# Minibinder substitutions against a YjbQ family protein

Target, a YjbQ family protein from Euryarchaeota: MEIFTVSTGRREAKDITPSIKEAVKKLAGGRSGVAFVFTFHTTTALVVNEAESGLMDDLIDAYFSIIPKLNYKHNRIDNNAEAHIMSSAVGNSVALPVEEGELKLGTWQSILLLEFDGPRTRKVGVKFIAE

Starting binder: SSPEEREQKARAAVLLTPARRRTAAQIRDLKAIKASLTSGEDRRDIQELIDGEKENYDAITDQLPAL

The predicted pose of the binder on its target:
């Protein structure tokens, strides 16, 4: 398993594809299989989408617009229940094919870390399972 | 409760019910992967993913009864 850190701003989407590609090259050693990418944090999520700066801002804004406006109990101790709920709703991991040591992505696919709280230093893990 | 509050609770169920179902499927798949692994380190790494997804499942469950 490879673990790396990402510095995030408040409510920010980050393209972490270069770091994932580097980790996959180290782990796979020319082999094919599946890479699992995951975050260790309950206020972040992972998606595969286009790393265009406007869309990345739009994704964050859109996710916060669809969160139900309720009196969340967690907000009694931290003012971030919405970030926790969106993290769970979107998901904290993705699985991606690896072919001959290379992460297999479509032309416009990038791996985005969605920071729903922050600013923070975040950990992202990559696990490779050979076929 | 107000009509607005009922609408927000309905939106929560629409958002969270599929997320919980997806999380349960991910836990099932990760358990199957772990069962095929022989390395203690690999099994421990997959167990950490399983534990994280169980926490997500429980967090979603805690929100659903609030409806």
């Amino acid at each position: 398993m490879e673990i790396f850190t990402v510095s995030t701003g408040r409510r920010e989407a980050k393209d972490i594809t270069p770091s994932i590609k580097e980790a996959v090259k180290k782990l796979a050693g020319g082999r094919s299989g599946v890479a699992f990418v995951f975050t260790f944090h309950t206020t972040t999520a992972l998606v595969v989408n286009e790393a265009e700066s406007g869309l990345m801002d739009d994704l964050i804004d859109a996710y916060f617009s669809i969160i139900p406006k309720l009196n969340y109990k967690h907000n009694r101790i931290d003012n971030n229940a919405e970030a926790h709920i969106m993290s769970s709703a979107v998901g904290n991991s993705v699985a991606l094919p690896v072919e001959e040591g290379e992460l297999k992505l479509g032309t416009w696919q990038s791996i985005l870390l969605l920071e729903f709280d922050g600013p923070r230093t975040r950990k992202v893990g990559v696990k490779f399972i050979a076929e | 409760s107000s009509p607005e509050e009922r609408e927000q609770k309905a939106r929560a169920a629409v958002l969270l019910t599929p997320a919980r179902r997806r999380t349960a499927a991910q836990i099932r798949d990760l358990k199957a992967i772990k069962a095929s692994l022989t390395s203690g380190e690999d099994r421990r790494d997959i167990q950490e993913l399983i534990d994280g997804e169980k926490e997500n499942y429980d967090a979603i469950t805690d929100q659903l009864p609030a409806l």

All structures and effects on binding were computed predictions, not measurements.

## Helix 1 beside target A89

As far as binding went, A to W at position 19 was predicted to be detrimental against the starting binder, the initial reference. Binder A19 had rested against target A89, and the mutant could not be placed with confidence. An indole was probably too bulky for a spot that fitted a methyl group.

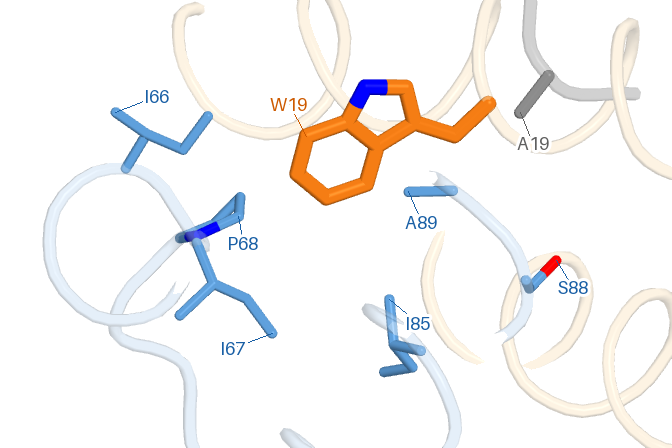
A to W at position 19, with the old side chain gray, the new one orange, and target residues including I85, S88 and A89 blue. These views use one predicted model apiece and draw its polar contacts as dashes; the text goes by what most predictions agree on, which may be fewer bonds.

With R to V at position 22, the binder was expected to bind worse. Binder R22 had hydrogen-bonded to the backbone of target A89 and V90, which a short, nonpolar valine side chain cannot do. No reliable pose emerged, and arginine stayed.

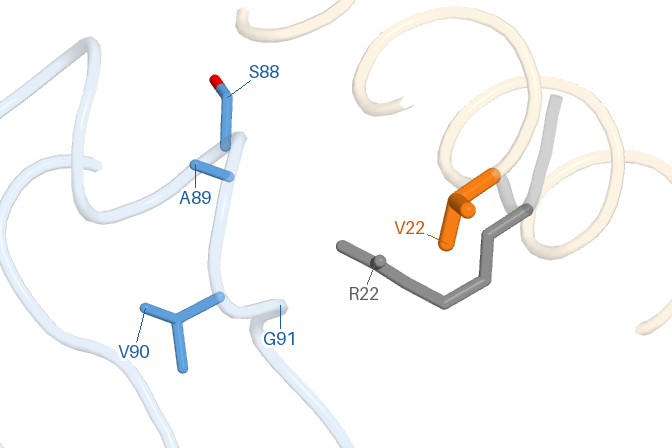
R to V at position 22, beside target S88, A89, V90 and G91.

## Around target K127 and S93

The computed effect of D to S at position 42 was about null, and the reference stood. Position 42 lost its salt bridge to target K127, and binder I33 left target F36. New contacts may have compensated: binder D45 gained a backbone hydrogen bond with target K127, while binder R11 and L16 met target P68 and I85, respectively.

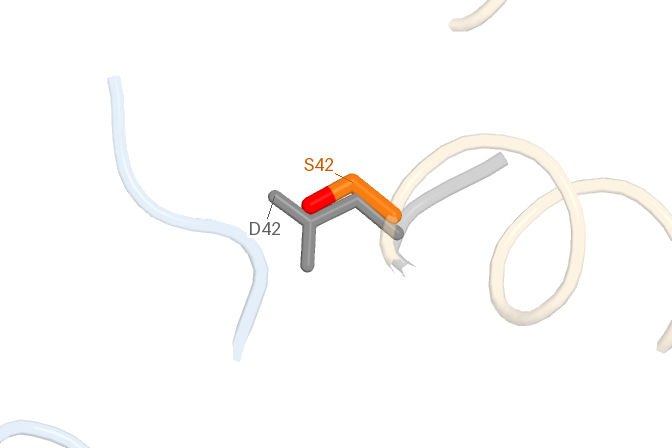
D to S at position 42, with the old binder laid onto the new pose.

For predicted binding, Q to L at position 26 with I to L at position 46 was roughly neutral, and neither was kept. Before and after, position 26 only grazed target S93 and position 46 had no lasting contact, which may explain the indifference. Binder L16 gained packing against target I85.

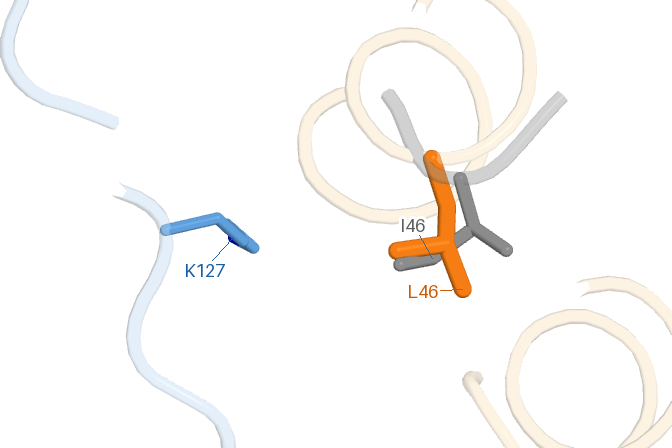
I to L at position 46, near target K127.

## Target S65 to L70, F36 and N92

With Q to R at position 8 and R to K at position 11, modelled binding was worse, and the pair was dropped. Binder Q8 had lain along target P68, K69 and L70, hydrogen-bonding to the K69 backbone, while binder R11 had bonded to the backbone of target S65. These bonds may depend on side-chain reach, but the mutant's placement was uncertain and neither substitution was isolated.

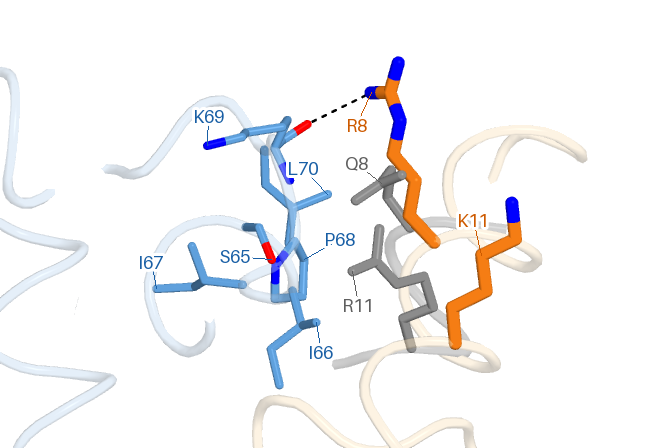
Q to R at position 8 and R to K at position 11, along target S65 to L70.

The predicted effect of I to F at position 33 with N to E at position 56 was unfavorable, leaving the reference unchanged. Binder I33 had touched target F36, and binder N56 had hydrogen-bonded to target N92. Either the larger ring or the loss of an amide donor could have hurt, and there was no dependable pose to tell which.

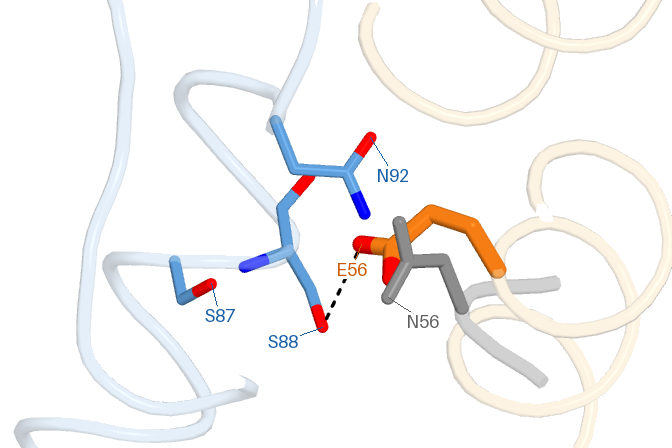
N to E at position 56, beside target S87, S88 and N92.

## Helix 2 against target I85 and S88

As far as modelled binding went, A to V at position 59 with A to M at position 66 was beneficial, and this mutant became the reference. Binder A59 had only brushed target S88, whereas valine packed against both I85 and S88. Binder L15 also gained target I66, and binder I60 gained target A89. Position 66 made no steady contact either way, so valine's extra nonpolar surface seemed the likelier cause, though it was not added alone.

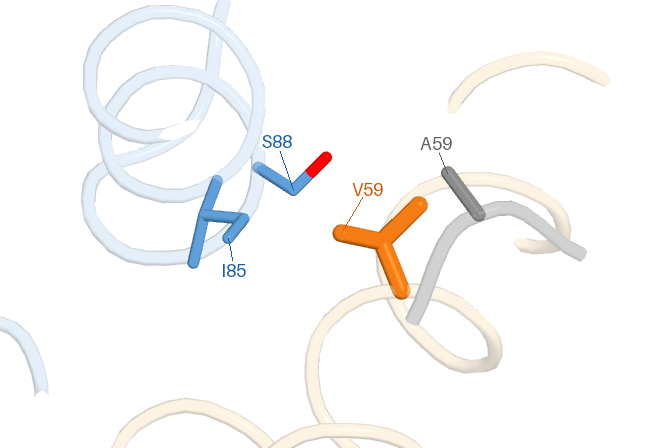
A to V at position 59, beside target I85 and S88.

With E to N at position 5 and V to K at position 59, the binder was predicted to bind far worse, and the reference held. Binder E5 had leaned on target L70, and binder V59 on target I85 and S88. The mutant had no trustworthy pose. A long, charged lysine plausibly suited the isoleucine surface poorly, although position 5 may have contributed.

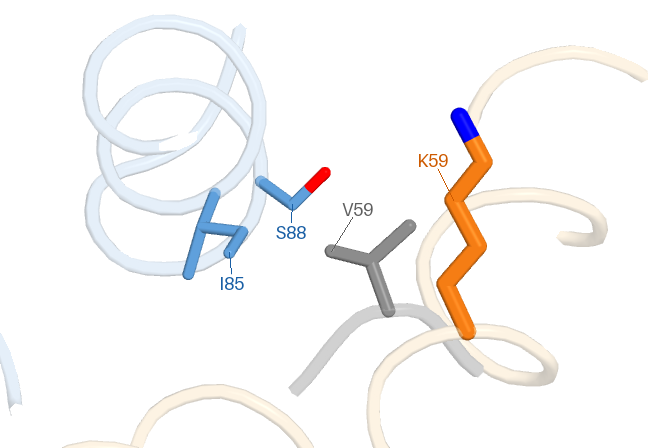
V to K at position 59, beside target I85 and S88.

The computed effect of V to D at position 59 was unfavorable, so valine stayed. Aspartate lost target I85 and only skimmed S88, and binder N56 lost its contacts with target S88 and N92. Binder L15 traded target I66 for A89, and binder I46 reached target I129. Together with the alanine and lysine variants, this suggested that position 59 favored modest nonpolar bulk.

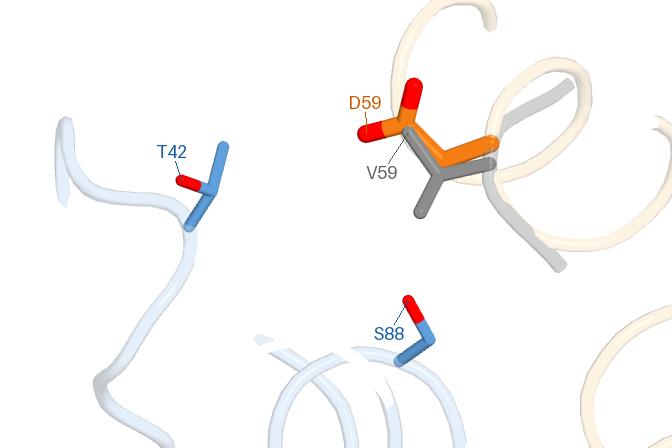
V to D at position 59, near target T42 and S88, with the old binder laid onto the new pose.

## Helix 1 along target I85 to A89

In terms of predicted binding, E to D at position 5 with R to Q at position 22 was detrimental and was not retained. Both side chains became shorter: binder D5 scarcely reached target L70, and binder Q22 bonded to the backbone of target S88 instead of A89. The pose shifted, giving binder R11 and L15 new contacts along target I66 to P68, but parting binder L30 from target F36 and binder L37 and D42 from target I129. Arginine's reach may have helped align the helix.

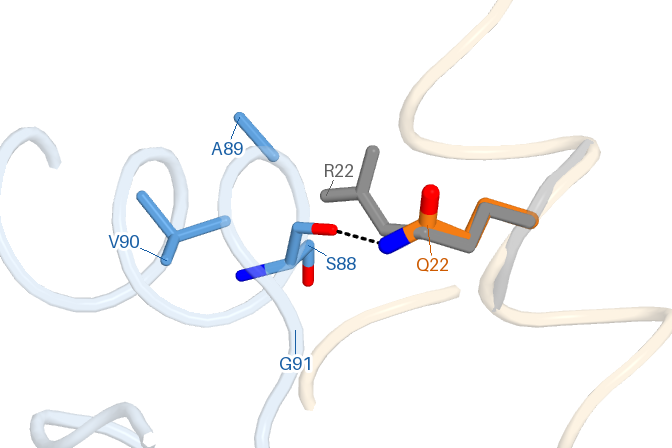
R to Q at position 22, near target S88 to G91, with the old binder overlaid on the new pose.

With L to Q at position 16, the binder was expected to bind worse, and leucine remained. Leucine had only grazed target A89, while glutamine packed against target I85. The binder moved, bringing its A19, R22 and T23 onto target S88, while its L15, L30 and L37 lost target I66, F36 and I129, respectively. The local gains apparently did not repay that hydrophobic packing.

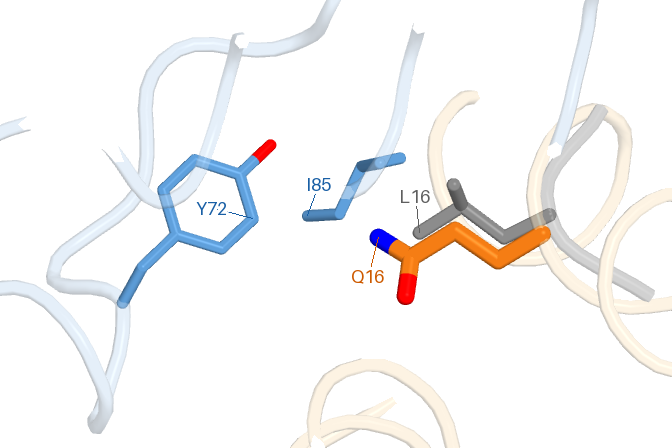
L to Q at position 16, near target Y72 and I85, with the old binder overlaid on the new pose.

## Helix 2 from target I85 to N92

The predicted effect of Q to A at position 63 was strongly favorable, making this mutant the reference. Alanine kept glutamine's contact with target I85. Across the binder, Q8 gained a hydrogen bond to the target S65 backbone, K9 met target L70 and A12 met target I66, although I60 lost target A89. Trimming a long polar side chain may have let helix 1 settle better.

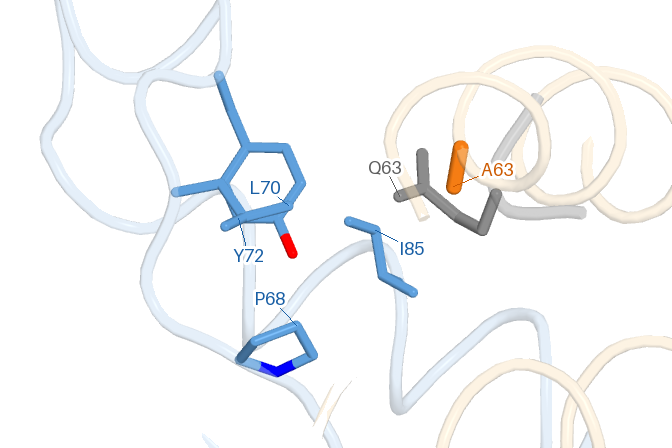
Q to A at position 63, among target P68, L70, Y72 and I85.

As far as computed binding went, N to R at position 56 with D to E at position 62 was highly detrimental, and both were discarded. Binder N56 had packed against target S88 and hydrogen-bonded to S88 and N92. Arginine bonded to the target S88 backbone and lay against S88 and G91, but lost N92. Despite new packing elsewhere, binder R22 lost its bond to target A89, and binder L16 left target I67. Position 62 never held a contact, so arginine's size or charge was the likelier cause.

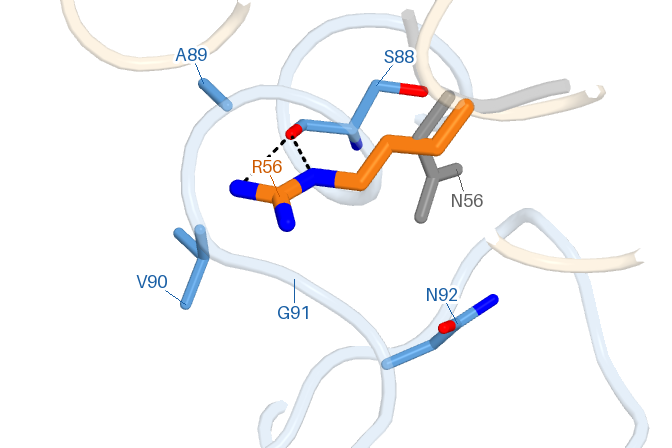
N to R at position 56, along target S88 to N92.

## Helix 1 beside target K69

With Q to N at position 8, modelled binding was far worse, so glutamine stayed. Binder Q8 had bonded to the target S65 backbone and rested on P68. Asparagine instead packed against target K69 and bonded to its backbone. Binder I46 gained target I129, but binder A12, L15 and L16 lost target I66, Y63 and I67, respectively. Since the amide was retained, its shorter reach probably mattered.

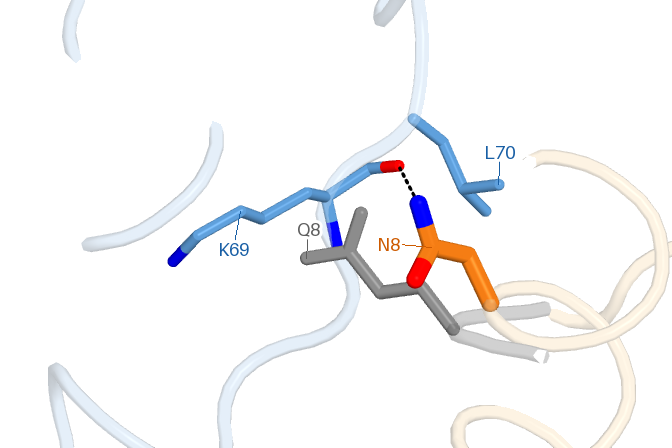
Q to N at position 8, near target K69 and L70, with the old binder laid onto the new pose.

## The target strands at F36 and S93

The computed effect of E to P at position 5 with I to Y at position 33 was strongly unfavorable, and the reference stood. Position 5 lost its faint touch on target L70. Tyrosine kept isoleucine's contact with target F36, but binder L30 lost its own. These small changes did not explain so large a drop, though proline may have disturbed the helix or tyrosine crowded its neighbor.

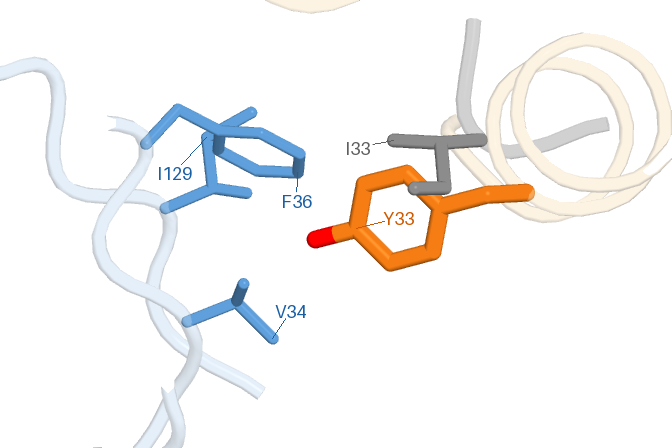
I to Y at position 33, near target V34, F36 and I129.

For predicted binding, I to L at position 33 with E to K at position 53 was beneficial, and both were kept. Leucine still lay against target F36, and lysine bonded to the backbone of target S93, a residue glutamate had also bonded to. Binder I46 gained target I129, and binder G52 made a backbone hydrogen bond to target N92. Binder N56 exchanged its bonds to target S88 and N92 for a bond to the N92 backbone. Either substitution might have improved the fit.

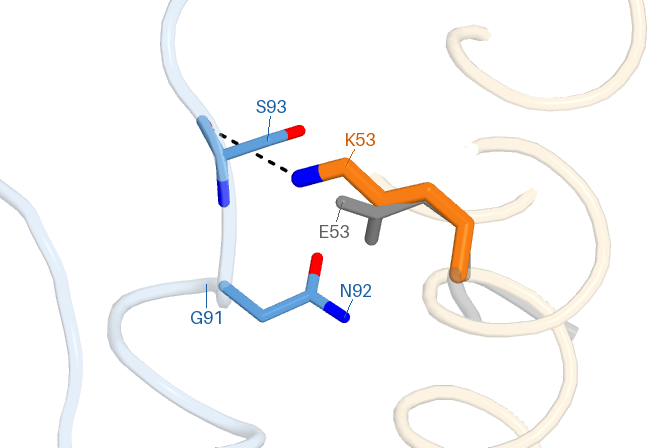
E to K at position 53, beside target G91, N92 and S93.

## The whole interface

The best design carried L33, K53, V59, A63 and M66. It was predicted to bind far better than the start, through a confidently modelled interface in which binder M66 now touched target L70 and Y72.

Best binder: SSPEEREQKARAAVLLTPARRRTAAQIRDLKALKASLTSGEDRRDIQELIDGKKENYDVITDALPML

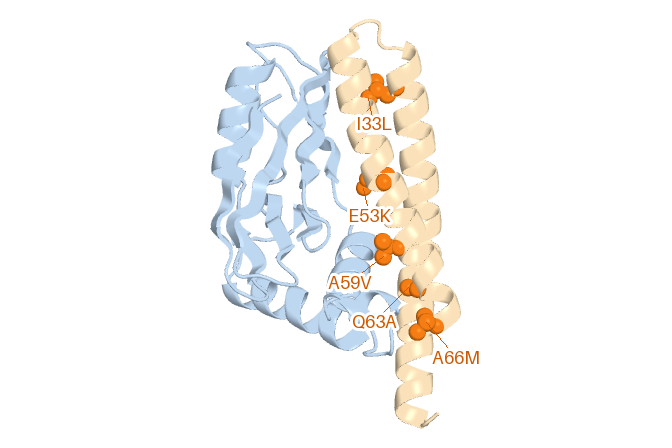
The final complex, with the target pale blue, the binder pale orange, and side chains differing from the start as orange spheres.

The predictions favored compact nonpolar side chains facing target I85 to A89: alanine at binder positions 19 and 63, and valine at 59. They also favored polar side chains long enough to reach the target backbone, with binder Q8 at target S65 and binder R22 at target A89. In the best model, binder G52, K53 and N56 hydrogen-bonded along target N92 and S93, and acidic binder D42 and D45 paired with target K127, although D42 had seemed dispensable in the starting binder.

Aliphatic side chains supplied much of the remaining packing, with binder L15 and L16 covering target Y63, I66 and I67, and binder L30, L33, L37, I46 and L49 covering target F36, F38 and I129. The predictions disfavored a shorter amide at binder position 8, glutamine at 16, a bulky ring at 19, valine at 22 and aspartate at 59. Less certainly, since these came only in pairs, they also disfavored aromatics at 33, charges at 56 and lysine at 59.